# Side-chain changes in a minibinder against SecB

The target is the preprotein translocase subunit SecB.

Target sequence: MKESYIQLISDRIKKFSFEFDDTLINEPFQPELKIEAIQKFKEKIANTPYNCILGLNIKLIFKKGRKHLLKLEMRIEGEFMGHPEMEEYEFRVLVINSGIINLFQIARAKILSISSQFGFTQPIYLPLMDITDFIKEEREKALKNLEE

Starting binder: SRDRLLRLLEQQNEENLRNLDASEEADLRRARELYEASEGSDLSEEERREKYEAQKAWFRADYEAAANAIRPNYEVFKADVERQQRKQEAKERQ

Predicted starting complex, target first:
């Protein structure tokens, strides 16, 4: 029997703003992505599941010169639990490794759903950059905080 | 242990990729169902087909990008774990 070691319990949008210039509705464009993460690990209580709140602060910006033609901001948070049998090191590694990807995909779907209601002829989507380095950095932070 | 962690990471990566494949198939099926349900609407057949093809392309691009992000992430992370293990073993021999 396969056991699920990491589980997303819930997610929610904590902030969303979207401003755009009407000239973009019928034209292709590629926004610049800026992304930051928040990690809140709950202190472990014996024989209870591990718990972590992960957050992503996402910005999509498209400019011509000094003028912002599109600015989208989203803050999304997810609550994750880990199997009580895990070691804390394992929980931190695994929750960061999959949790950021899960939240990123959730945010991508929400941005597509919300932006589609504004009449764009092409969907606005969260561009997939090389998030591997981003996840590596977040993993290192999670482990450094464990040592301290 | 680190051996268990590496096994769990491999399992997690395989499960994530399988879940992405299954989700993509479900989204493509829904797109087809919506296209078929729009038969007889005010839209021309050409307009219906264009919308349907665009939606499929969107889902395929979305899932391809997600899978491409997951694969390199697992390999880079696995290498980091193995590198940390080698450093620890070398330190213990000193």

Every structure and binding outcome here comes from computation, and nothing has been measured.

## 1. Methionine in place of Gln12

Gln12, on the binder's first helix, rests against target Leu94 and Ser98 and hydrogen-bonds to Asn97, Ser98 and the Leu94 backbone. With methionine there, the modelled complex seems about as tightly bound, so the starting design remains the parent. Methionine keeps the packing without the hydrogen bonds; perhaps burying a nonpolar side chain offsets their loss.

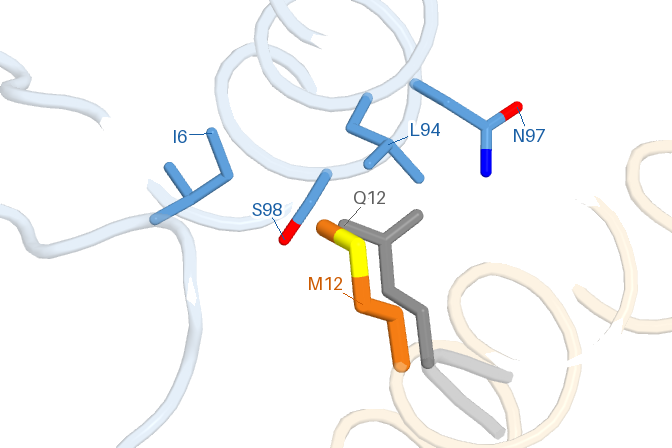
Methionine (orange) in place of Gln12 (gray), with target Leu94, Asn97 and Ser98 in blue. Throughout, dashed lines are the polar contacts of just the one model drawn; a bond that most other predictions lack is treated as absent in the text.

## 2. Leucine in place of Val76

Val76, on the binder's second helix, touches target Thr132. Given leucine instead, the binder is predicted to bind much as before, and the parent stays. Leucine finds no lasting partner, suggesting that the valine contact contributes little.

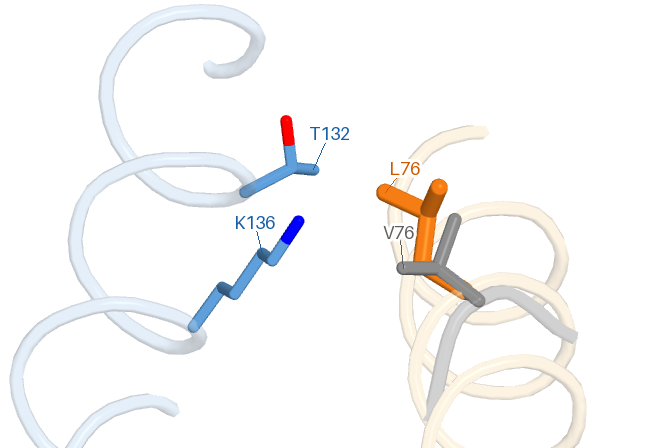
Leucine in place of Val76, with target Thr132 and Lys136.

## 3. Valine in place of Leu5

Leu5, on the first helix, lies against target Tyr89 and Leu94. Should valine be adopted, the target is expected to be held about equally tightly, so leucine stays. Valine meets target Tyr89 and Glu90, and a smaller aliphatic group apparently suffices.

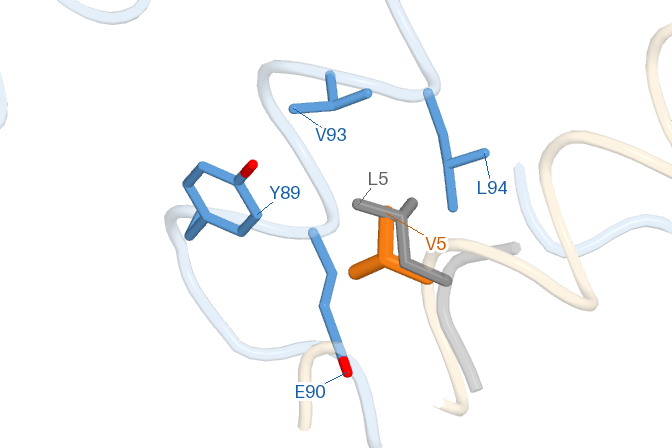
Valine in place of Leu5, with target Tyr89, Glu90, Val93 and Leu94.

## 4. Glutamate in place of Pro72

Pro72 sits within the second helix and has no stable contact with SecB. Compared with the parent, the glutamate variant is predicted to bind far better, and it becomes the new parent.

Glu72 only grazes target Thr132, while binder Phe77 gains contact with target Asn97. The likely explanation is structural: proline lacks the backbone NH needed for helical hydrogen bonding, so removing it may let the helix sit better.

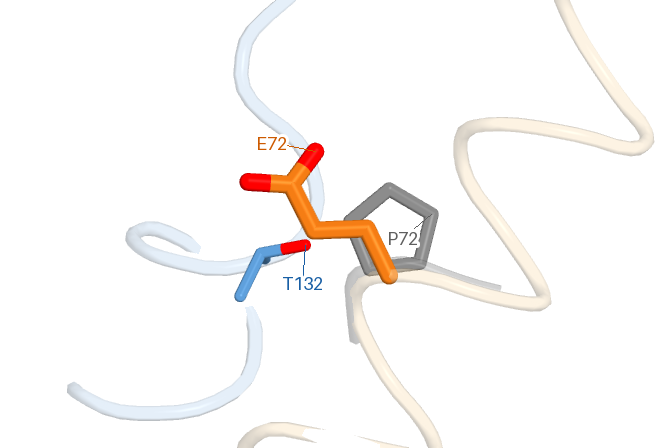
Glutamate in place of Pro72, with target Thr132.

## 5. Phenylalanine in place of Leu8

Leu8, on the first helix, nestles against target Tyr5 and Leu94. In the phenylalanine variant, the predicted interaction is greatly weakened, and the change is dropped.

The ring keeps target Leu94 but trades Tyr5 for Met86 and Glu90. Binder Tyr63 loses its packing against target Arg108, and gains elsewhere, including a salt bridge from binder Arg4 to target Glu87, do not compensate. The rigid ring may be too bulky for leucine's space.

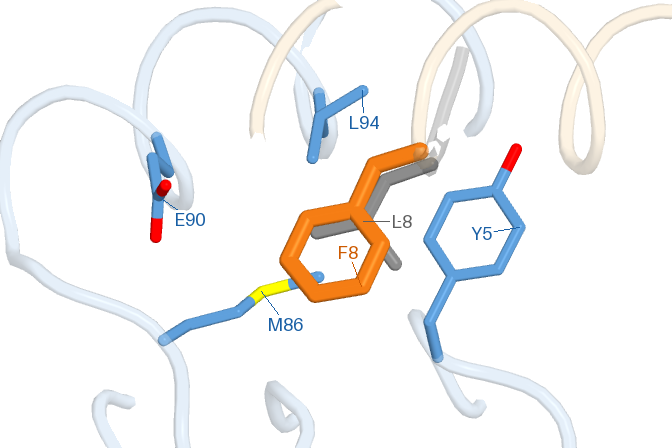
Phenylalanine in place of Leu8, with target Tyr5, Met86, Glu90 and Leu94.

## 6. Phenylalanine in place of Ala66

Ala66, on the second helix, scarcely reaches target Gln105 and Leu128. If the binder takes phenylalanine here, it is predicted to bind more strongly, and this change is carried forward.

The ring lies against target Phe104, Gln105, Arg108, Leu128 and Ile131. It probably fills a partly hydrophobic space that alanine leaves empty, outweighing the contacts that binder Asp27 and Tyr63 lose with target Arg108.

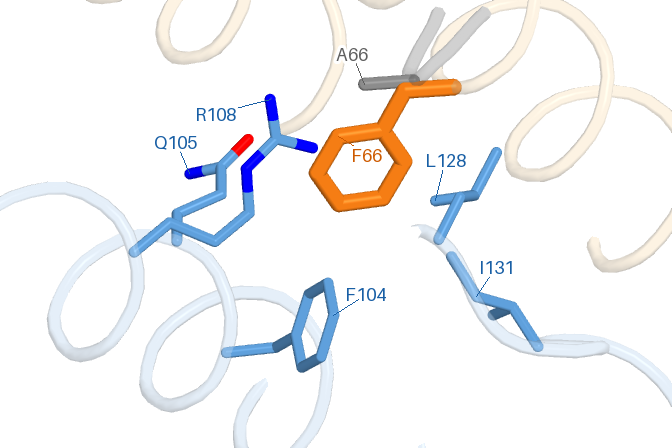
Phenylalanine in place of Ala66, with target Phe104, Gln105, Arg108, Leu128 and Ile131.

## 7. Valine in place of Phe77

Phe77, on the second helix, presses against target Val93, Asn97 and Arg139. With valine, the modelled complex seems about as tight, and the parent stands. Valine only brushes those residues, while binder Leu9 gains contact with target Asn97, possibly making up some of the difference.

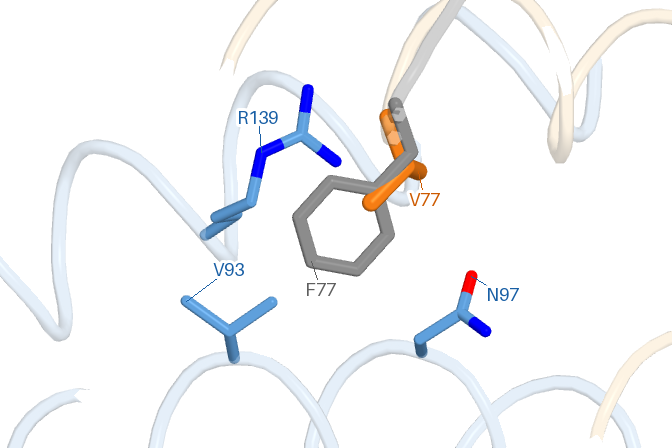
Valine in place of Phe77, with target Val93, Asn97 and Arg139.

## 8. Asparagine in place of Glu72

Binder Glu72 makes only glancing contact with target Thr132. Given asparagine, the binder is expected to bind much the same, so glutamate stays. Asn72 hydrogen-bonds to that threonine, while binder Phe66 loses target Ile131. Negative charge appears unnecessary at this position.

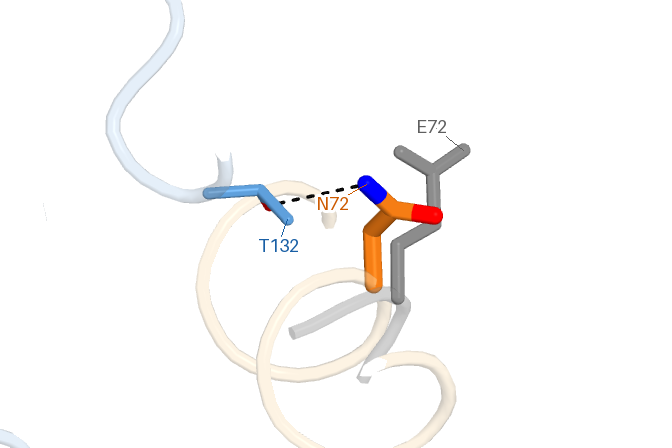
Asparagine in place of Glu72, with target Thr132.

## 9. Tryptophan in place of Leu5

In the current parent, Leu5 contacts target Tyr89, Glu90, Val93 and Leu94. Should tryptophan be adopted, the target is predicted to be held far more weakly, so leucine is kept.

Trp5 retains the other partners but loses target Leu94, as does binder Leu9, and hydrogen bonds rearrange elsewhere. Since valine is tolerated, excess bulk is the likely problem: the indole may push the first helix off this hydrophobic patch.

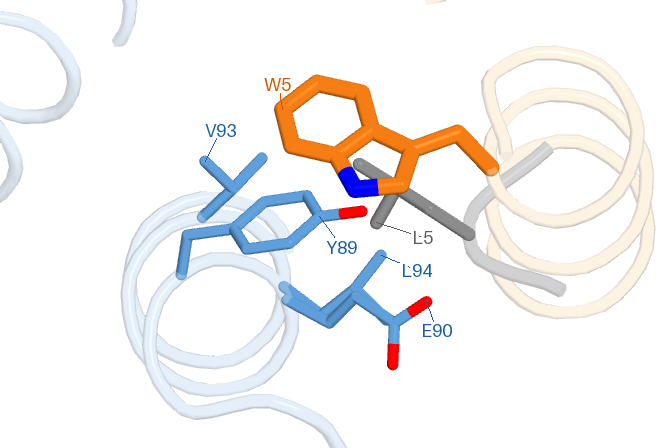
Tryptophan in place of Leu5, with target Tyr89, Glu90, Val93 and Leu94.

## 10. Leucine in place of Phe77

Binder Phe77 still sits against target Val93, Asn97 and Arg139. Set against the parent, the leucine variant has roughly equivalent computed binding and is not retained. Leucine reaches the same partners, which suggests that they need no aromatic ring.

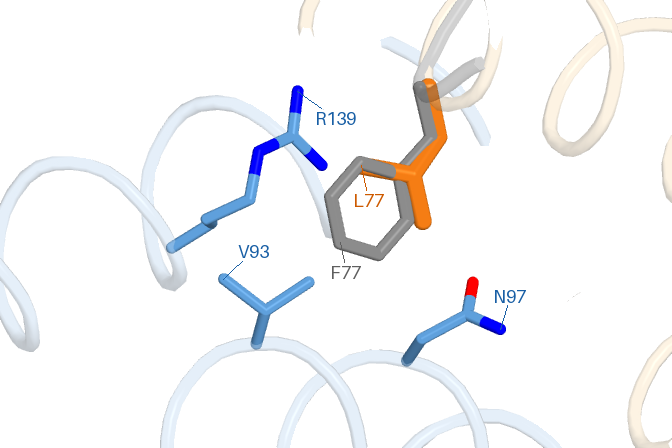
Leucine in place of Phe77, with target Val93, Asn97 and Arg139.

## 11. Valine in place of Gln84

Gln84, late in the second helix, hydrogen-bonds to target Tyr89. In the valine variant, the modelled interaction is much weaker, and glutamine stays.

Valine's side chain cannot form that bond and touches target Glu147 instead. Neighbouring binder residues gain target Leu143 and Leu146, but binder Asn73 and Val76 lose contacts with target Thr132, and binder Phe66 with target Arg108. Both the missing polar group and valine's modest helix propensity could contribute.

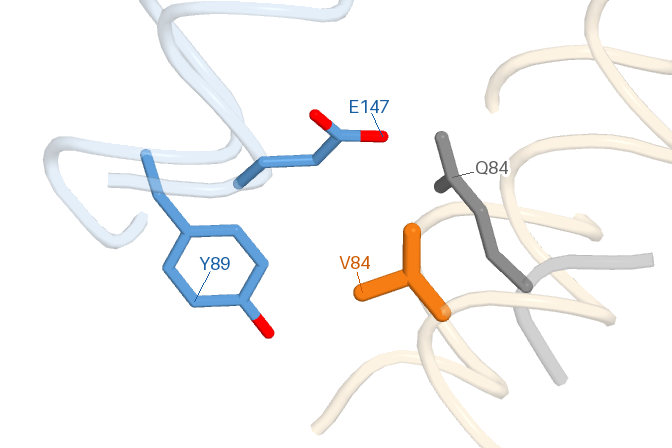
Valine in place of Gln84, with target Tyr89 and Glu147.

## 12. Tyrosine in place of Ile70

Ile70, on the second helix, leans on target Ile101. If changed to carry tyrosine, the binder is predicted to bind about as strongly, leaving the parent unchanged. Tyrosine keeps that contact, reaches target Ile131 and hydrogen-bonds to target Gln105. Losses on the first helix, where Leu5 leaves target Glu90 and Leu9 leaves target Leu94, may cancel these gains.

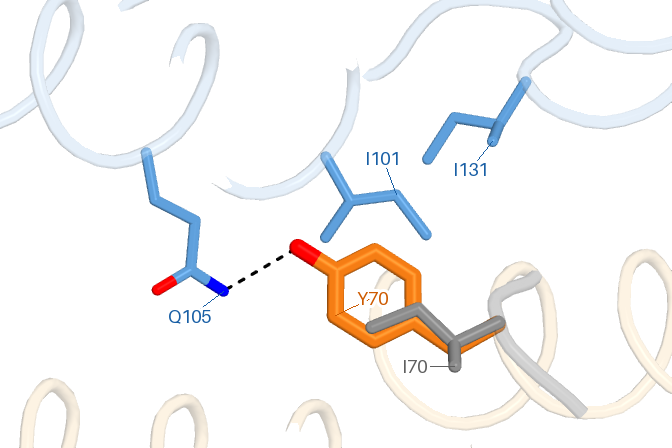
Tyrosine in place of Ile70, with target Ile101, Gln105 and Ile131.

## 13. Valine in place of Gln55

Gln55, on the second helix, just skims target Pro123. With valine, the predicted complex seems about as tightly bound, and the parent is kept. Valine's contact is equally faint, so this position is probably peripheral.

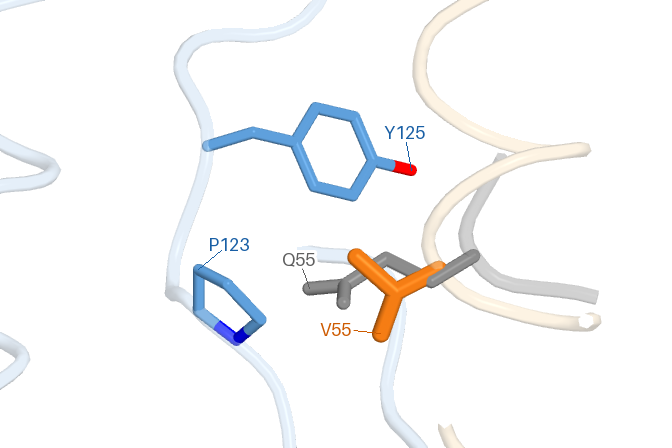
Valine in place of Gln55, with target Pro123 and Tyr125.

## 14. Glycine in place of Asp80

Asp80, on the second helix, forms a salt bridge with target Arg139. Given glycine, the binder is expected to bind about as well, so aspartate stays.

The binder shifts, leaving Gly80 in slight contact with target Leu143 and Leu146. Target Arg108 switches its salt bridge from binder Asp62 to Asp27, and binder Phe66 loses some packing. The Asp80 bridge seems dispensable, though the rearrangement may mask its value.

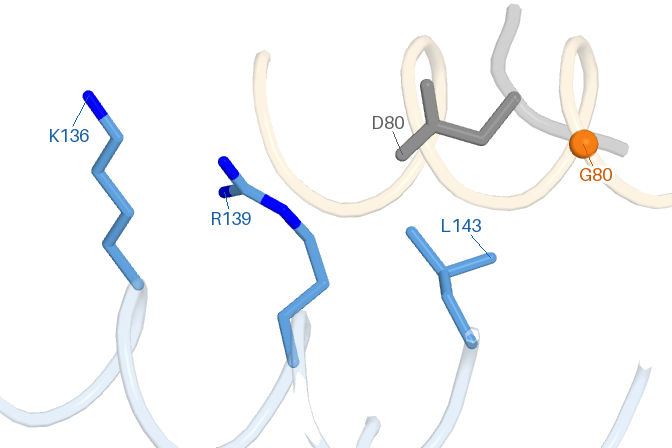
Glycine in place of Asp80, with target Lys136, Arg139 and Leu143.

## 15. Glycine in place of Glu72

Binder Glu72 still hardly meets target Thr132. Should glycine be adopted, the target is predicted to be held about equally tightly, and the parent remains. Gly72 also grazes the threonine, while binder Phe66 loses target Ile131. That even glycine serves supports the inference that the earlier gain comes from removing proline.

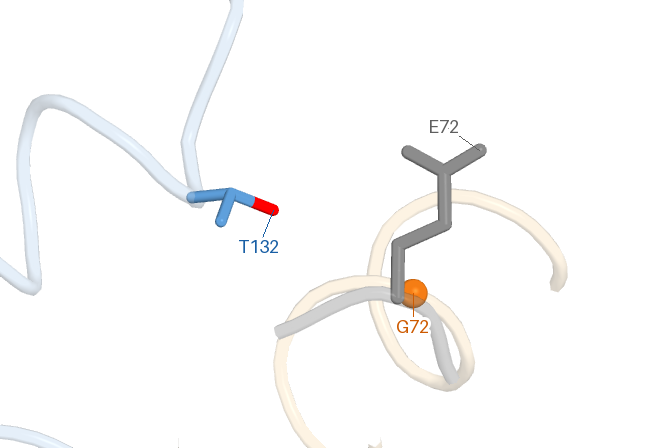
Glycine in place of Glu72, with target Thr132.

## 16. Histidine in place of Asp80

The parent's Asp80 pairs with target Arg139. Weighed against that parent, the histidine variant is predicted to bind better, and the change is kept.

His80 hydrogen-bonds to target Tyr89 and lies against both it and Leu143. The binder shifts: its Leu9 gains target Val93 and Asn97, and its Asp27 pairs with target Arg108, while its Phe66 loses target Phe104 and Arg108. A ring that can both pack and hydrogen-bond plausibly suits this site better than aspartate or glycine, though the shift may also help.

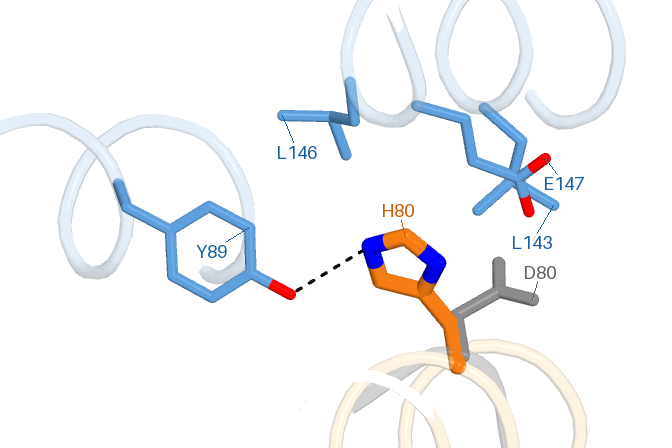
Histidine in place of Asp80, with the old binder overlaid on the new pose beside target Tyr89, Leu143, Leu146 and Glu147.

## What SecB wants from a binder

The best design, predicted to bind far better than the start, has phenylalanine in place of Ala66, glutamate in place of Pro72 and histidine in place of Asp80.

Final binder: SRDRLLRLLEQQNEENLRNLDASEEADLRRARELYEASEGSDLSEEERREKYEAQKAWFRADYEAFANAIRENYEVFKAHVERQQRKQEAKERQ

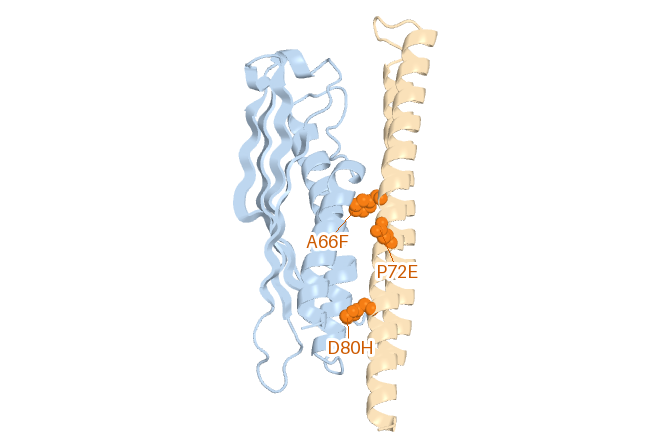
The final complex, with the target pale blue, the binder pale orange and side chains that differ from the start as orange spheres.

On the binder's second helix, the predictions favor a large hydrophobic side chain at 66, facing target Gln105, Leu128 and Ile131, and histidine at 80, beside target Tyr89 and Leu143. They disfavor proline at 72, where glutamate, asparagine and glycine fare alike, although Glu72 does pair with target Arg139 in the final model. They also prefer glutamine to valine at 84, even though Gln84 is not among the final contacts.

On the first helix, they favor moderately sized aliphatic side chains at 5 and 8, around target Leu94; tryptophan at 5 and phenylalanine at 8 are the choices to avoid. Binder positions 12, 55, 70, 76 and 77 tolerate the changes tried, and extra contacts alone do not ensure tighter predicted binding.